# Shaping a minibinder for a DUF5615 protein

The target is a DUF5615 domain-containing protein, possibly just one domain of it. Its binding site combines a strand near the end of the chain with a neighbouring helix and loops.

Target sequence: MKVKFLVDECTGKRLSNLLNVAGYDTIFVGDWKPSAPDDEVLDKANIEGRVLITDDKDFGELVFRLEKPSSGVILIRTSTTNSAIRMHLLETLLKSTNVYKKFIVLKDKVFKIRDA

Starting minibinder, 67 residues: QRLNIEDYLDDEVIFIFHSGGKVYTYEILSHDDDYVTVLKREDGRERRIRMRRSEFQRKLDRISREQ

Predicted structure:
Amino acid sequence: MKVKFLVDECTGKRLSNLLNVAGYDTIFVGDWKPSAPDDEVLDKANIEGRVLITDDKDFGELVFRLEKPSSGVILIRTSTTNSAIRMHLLETLLKSTNVYKKFIVLKDKVFKIRDA
Amino acid sequence: QRLNIEDYLDDEVIFIFHSGGKVYTYEILSHDDDYVTVLKREDGRERRIRMRRSEFQRKLDRISREQ
């Protein structure tokens, strides 16, 4: 079974489309609820068992300081917004570790992983 | 930006390397003052490798320059 994703509005629809084409059940926040507050985005991801993909570092506060439930978060901190490059890094991550119940910072050359 | 091994020794971190069109990764499993033990993954295979910190730092220096 492939991982299920929720892609944050700020991260962009093109990455969501690439994930769906690759066979990952993926919902884009901009299609579901434009301008959804961060806590509602995290709630939807957790309720549906989806790993959230986002560029918004504020999800770290929701997960660690406010201790909100999470099915997993991938925070993208790459030097480029190119969706093909980000997709390649995501696929490398998925081959390297389990992404459920983690908070992962995805950078150009490194993945930083925390239990969440 | 330079990847310094000392910034990652106490974290769960996976480093991404490219060679000959292939992707492989290293994960730091343990360390002491002079050595690290890393898990290397390539093509679905895993190997545990003990090497000097200086040797692993040279590997990190190479991928740091690729930016």

Nothing here is measured: all structures and outcomes are predictions. Each variant is made from the parent, the best design so far, and compared with it. Mutations are always in the binder.

## The first strand and its surroundings

At the start, the binder's first strand pairs with the target's strand through backbone hydrogen bonds. Binder F15 rests on target V110, while binder F17 and G20 make no steady target contact. Is binding weaker or stronger with F15I+F17I+G20K? Much weaker, by prediction. No reliable bound arrangement emerges. Losing the aromatic rings may matter, but the mutations cannot be judged separately here.

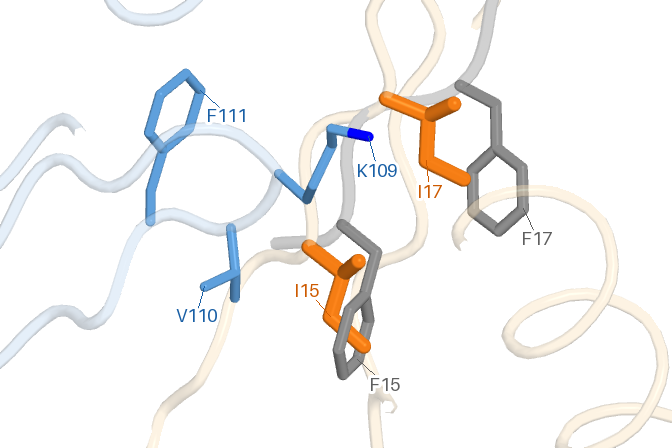
F15I and F17I laid onto the parent's pose near target K109, V110 and F111, with old side chains gray, new ones orange and target residues blue. Dashes in these pictures mark polar contacts in a single prediction; a bond that most other predictions lack is treated as absent in the text.

Binder L3, in a loop, only grazes target K109. Would you estimate that L3V strengthens, weakens or preserves binding? It weakens it greatly, by this estimate. The binder's placement becomes uncertain, which so faint a contact does not explain.

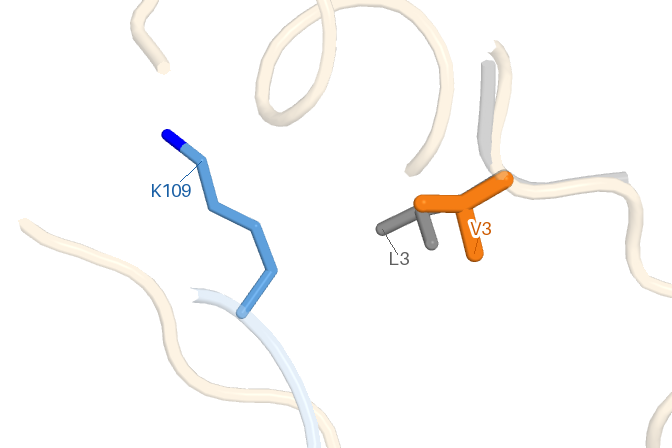
L3V beside target K109.

Binder V13, just before the strand, shares target V110 with binder F15, while K59 in the binder's helix has no lasting target contact. Should we expect V13D+F15I+K59I to improve binding? No, expect a steep decline. No convincing complex forms, perhaps because both hydrophobic contacts with target V110 change together.

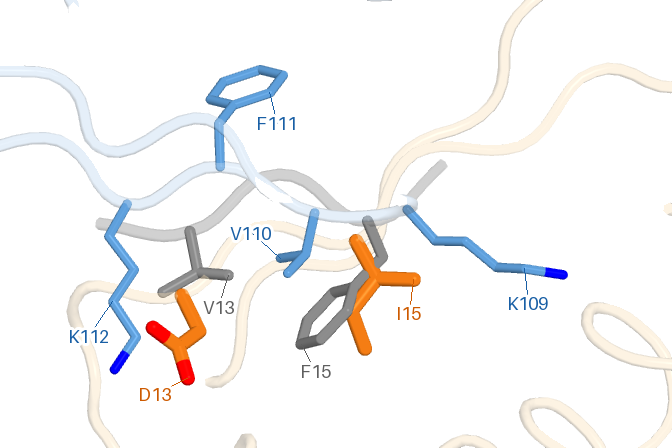
V13D and F15I near target K109, V110, F111 and K112.

In the strand, binder I14 lies against target S96, T97, F111 and I113, and binder I16 against target K109, V110 and F111. Binder E66, in the tail, brushes target K109. How does I14M+I16E+E66D stack up against the parent? Far behind in predicted binding. It finds no dependable placement, and a charge at the closely packed position 16 is one plausible cause.

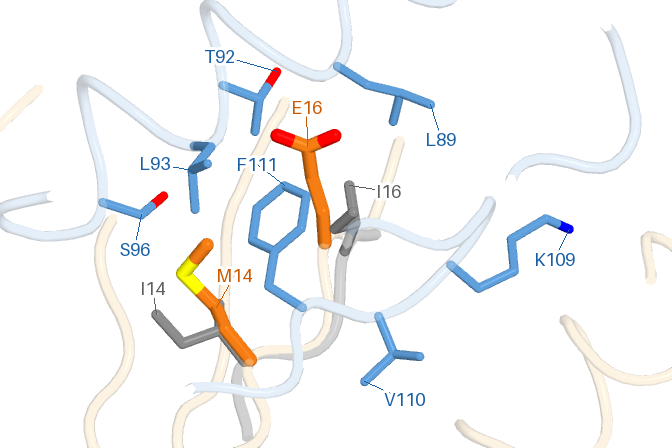
I14M and I16E laid onto the parent's pose, near target residues including S96, K109, V110 and F111.

Besides its packing, binder I14 shares a backbone hydrogen bond with target F111. Suppose I14R is introduced: what happens to binding? It probably weakens. Arginine keeps that bond and still touches target F111 and I113, but hydrogen-bonds to target S96 and T97 where isoleucine packed. Binder R41 and I63 lose their hydrogen bonds to target S96 and K109, respectively. The new polar contacts seem not to repay these losses.

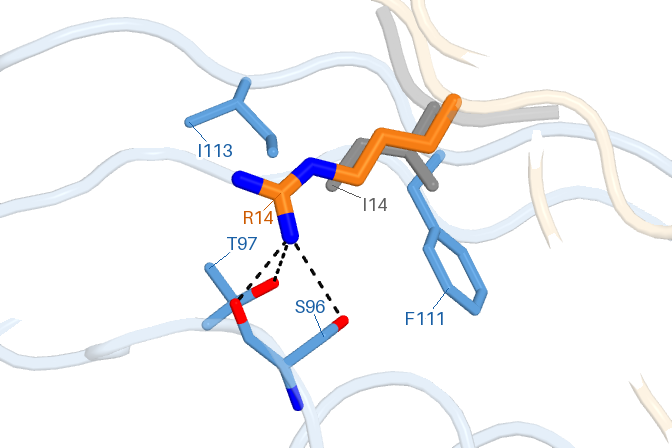
I14R among target S96, T97, F111 and I113.

Binder I16 pairs its backbone with target K109 and nestles against target V110 and F111. Would I16E alone be worth keeping? No, predicted binding falls sharply. The complex is no longer well defined, probably because a carboxylate is costly to strip of water beside nonpolar side chains.

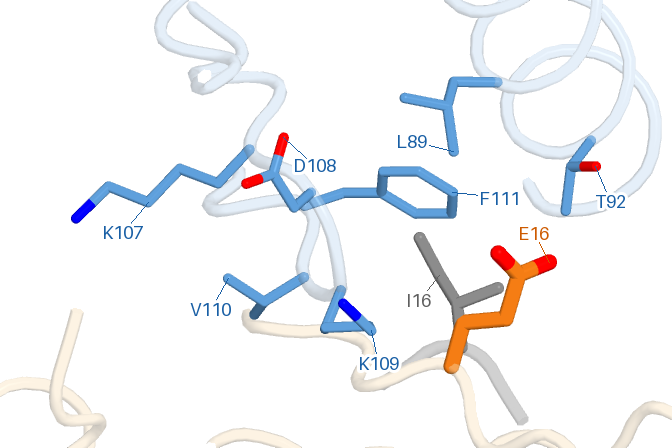
I16E near target L89, T92 and the stretch from K107 to F111.

Binder F17 sits in the strand without steadily touching the target. Weaker or stronger with F17I? Weaker, the prediction says. Isoleucine makes no steady contact either, although binder L3 now reaches target V110. The contacts do not explain the decline; the ring may support the binder's own fold. The starting design remains the parent.

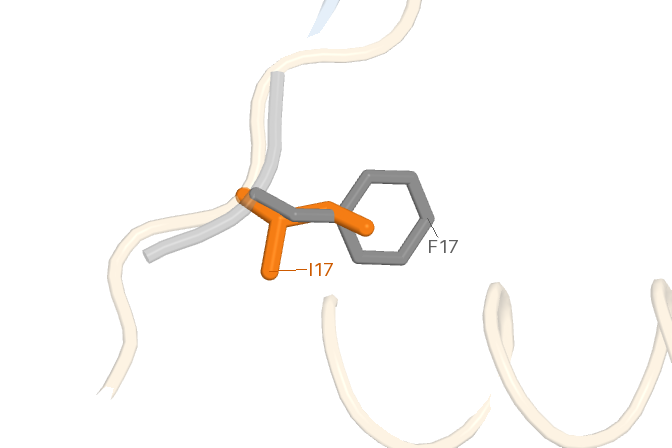
F17I, with no target residue close enough to draw.

## Along the paired strands

Binder V13 touches target V110, binder I14 pairs with target F111, and T37, in the binder's third strand, has no regular target partner. What is your estimate for V13D+I14R+T37Y: does it strengthen, weaken or preserve binding? It strengthens it, by this estimate, and the variant becomes the parent.

The strand pairing slides by two residues: binder R14 now pairs with target I113, and binder I16 with target F111. Binder D13 forms a salt bridge with target K112, and binder R14 hydrogen-bonds to target T97, despite the nearby positive charge of target K102. Binder Y37 makes no steady contact. The shift may explain why mutations seen in poorer variants suit this one, but none can take sole credit.

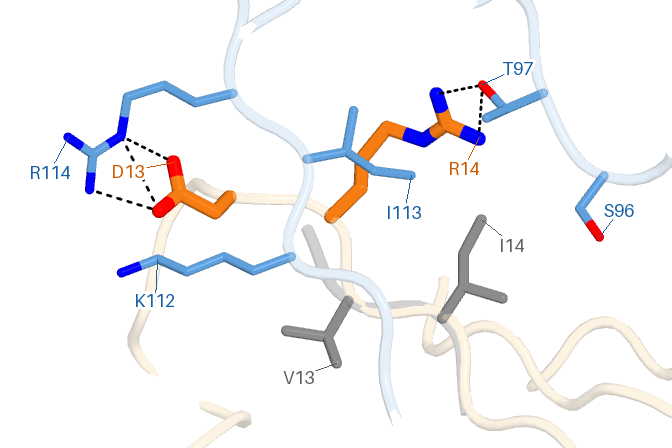
V13D and I14R near target S96, T97, K112, I113 and R114, with the earlier binder laid onto the variant's pose.

In this arrangement, binder R14 meets target T97 and I113, binder F15 spans target V110 and K112, and binder K22, in a loop, leans on target H88. Should we expect an improvement from R14V+F15I+K22E? No, expect a large decline. The variant has no trustworthy docking position. Removing arginine's hydrogen bond, losing a ring and reversing a charge could each contribute.

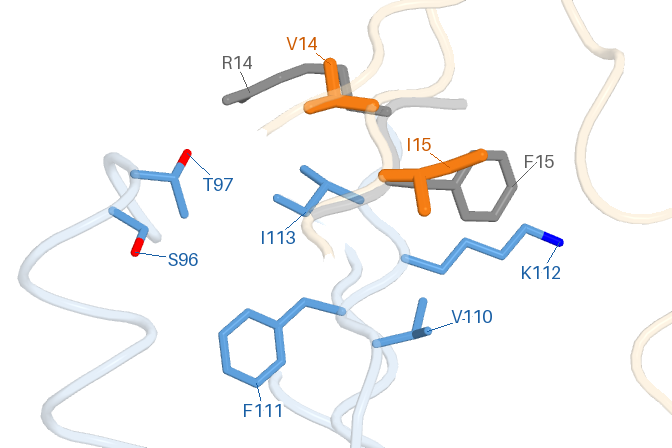
R14V and F15I near target S96, T97 and V110 through I113.

Binder I16 now fits against target S96, T97, F111 and I113. Binder F17 reaches target V110, and I63 in the binder's helix touches target K109. How does I16Y+F17W+I63W compare with the parent? Its predicted binding is far behind. No clear binding mode remains, suggesting that the larger rings together crowd the paired strands.

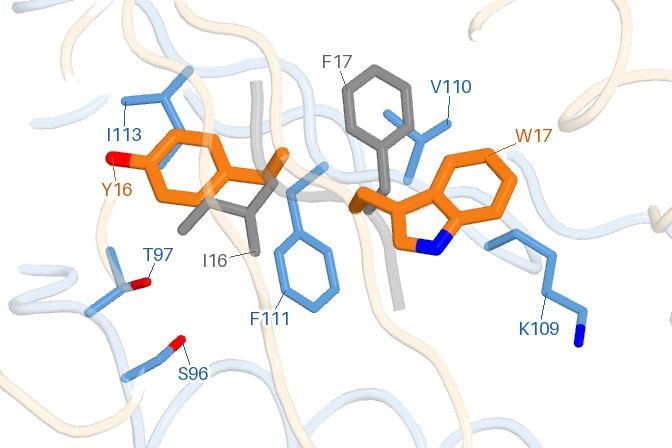
I16Y and F17W near target S96, T97, K109, V110, F111 and I113.

Further along the strand, binder H18 hydrogen-bonds to the backbone of target K107, D108 and V110, and lies against target D108 through F111. Suppose we introduce H18I: what becomes of binding? It likely improves, and this variant is the new parent. Isoleucine gives up those bonds but retains the backbone pairing with target K109 and the packing against target K109, V110 and F111. A nonpolar, strand-favoring side chain may suit this spot better than a polar ring that must shed water.

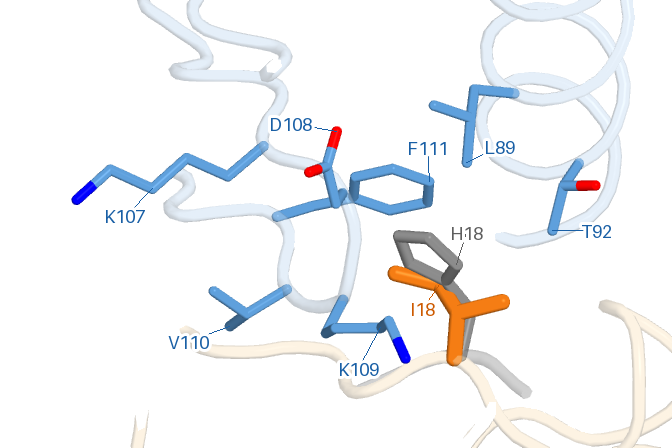
H18I near target L89, T92 and K107 through F111.

## Around target V110

Binder F15 still covers target V110 and K112. Would F15I be worth adopting? No, computed binding declines. Isoleucine keeps only target K112, whose salt bridge passes from binder D13 to binder D11. The smaller side chain apparently cannot span both target residues.

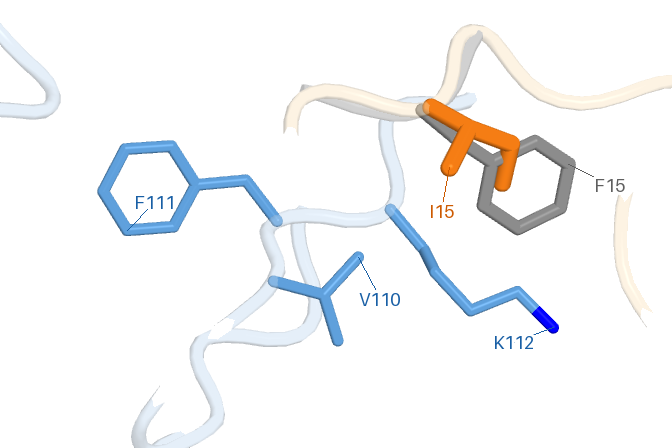
F15I beside target V110, F111 and K112.

Binder F17 rests on target V110 in this parent. Is binding weaker or stronger with F17I now? Far weaker, as modelled. Isoleucine only skims target K109 and V110. Binder F15 also loses target V110, and binder D13 stops packing against target R114, so the ring may help seat the whole strand.

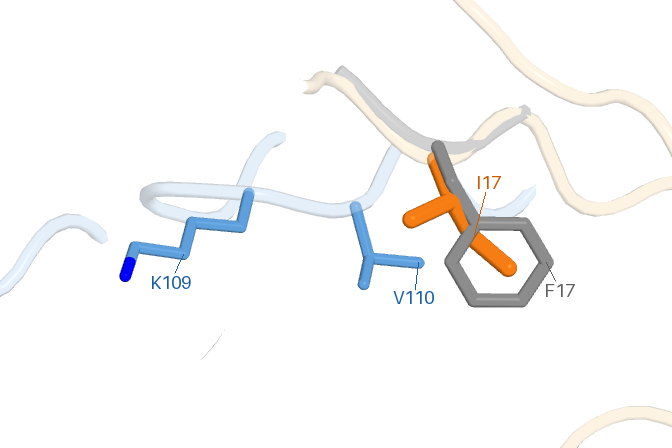
F17I beside target K109 and V110.

Binder F15, F17 and I18 all contact target V110. Would you judge that F15I+F17I+I18H strengthens, weakens or preserves binding? It weakens it severely, by this estimate. No credible complex remains, which fits the separate comparisons favoring the parent's residue at each position.

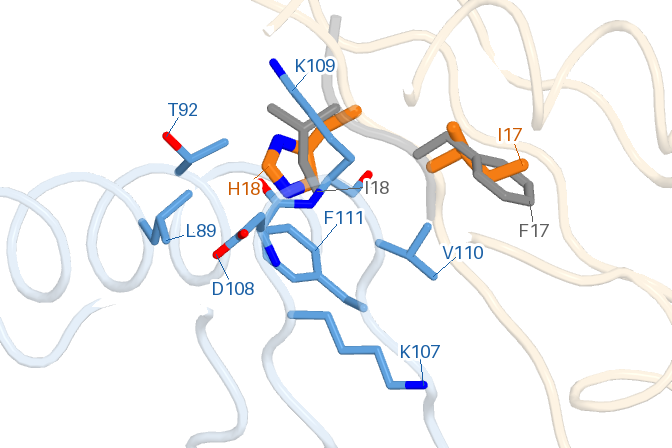
I18H and F17I near target L89, T92 and K107 through F111.

Methionine offers a flexible, nonpolar chain where binder F17 meets target V110. Should we expect F17M to improve binding? No, expect a large drop. The binder cannot be placed with confidence. Since isoleucine also fares poorly here, the ring's shape probably matters beyond its hydrophobicity.

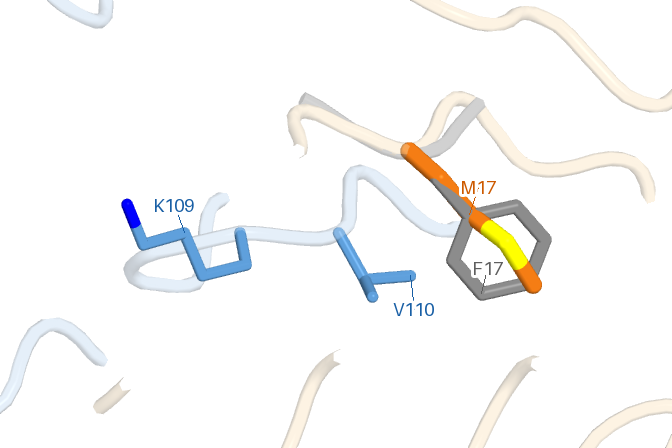
F17M beside target K109 and V110.

Binder I18 sits against target K109, V110 and F111, whereas the binder's loop residue G20 and helix residue R53 lack steady target contacts. How does I18H+G20K+R53K stack up against the parent? Behind it in predicted binding. Histidine regains its hydrogen bonds, neither new lysine engages the target, and binder K22 loses touch with target L89. The earlier comparison at position 18 makes histidine the likely cause, though the lysines may contribute.

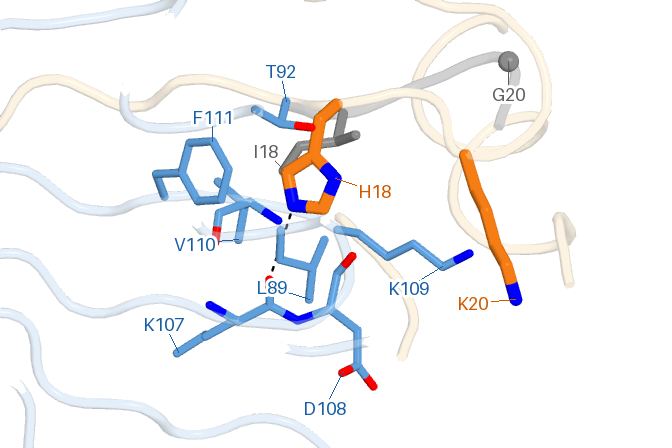
I18H and G20K, with target L89, T92 and K107 through F111.

## The whole interface

The best design carries V13D+I14R+H18I+T37Y and is predicted to bind far better than the starting design.

Final sequence: QRLNIEDYLDDEDRFIFISGGKVYTYEILSHDDDYVYVLKREDGRERRIRMRRSEFQRKLDRISREQ

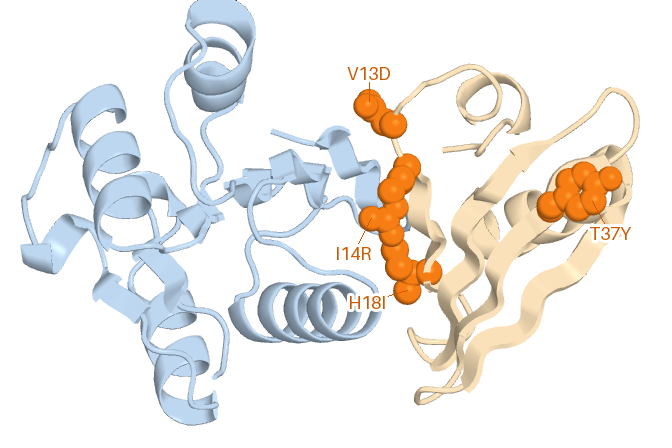
The final complex, with the target pale blue, the binder pale orange and side chains that differ from the start as orange spheres.

The predictions favor a binder strand whose positions 14, 16 and 18 pair with the backbone of target I113, F111 and K109, respectively. They favor isoleucine at binder positions 16 and 18, against target F111, and phenylalanine at 15 and 17, against target V110. At the polar end, binder D13 forms salt bridges with target K112 and R114, and binder R14 hydrogen-bonds to target T97. That pair is favored only as tested, with T37Y in the shifted pairing. At the edges, binder K22 meets target H88 and L89, binder R41 meets target S96, and binder I63 and E66 hold target K109.

The predictions discourage replacing either phenylalanine with the nonaromatic residues tried, returning to histidine at 18, or enlarging positions 16, 17 and 63 together. In the starting arrangement, they also disfavor I16E, L3V and I14R as single mutations.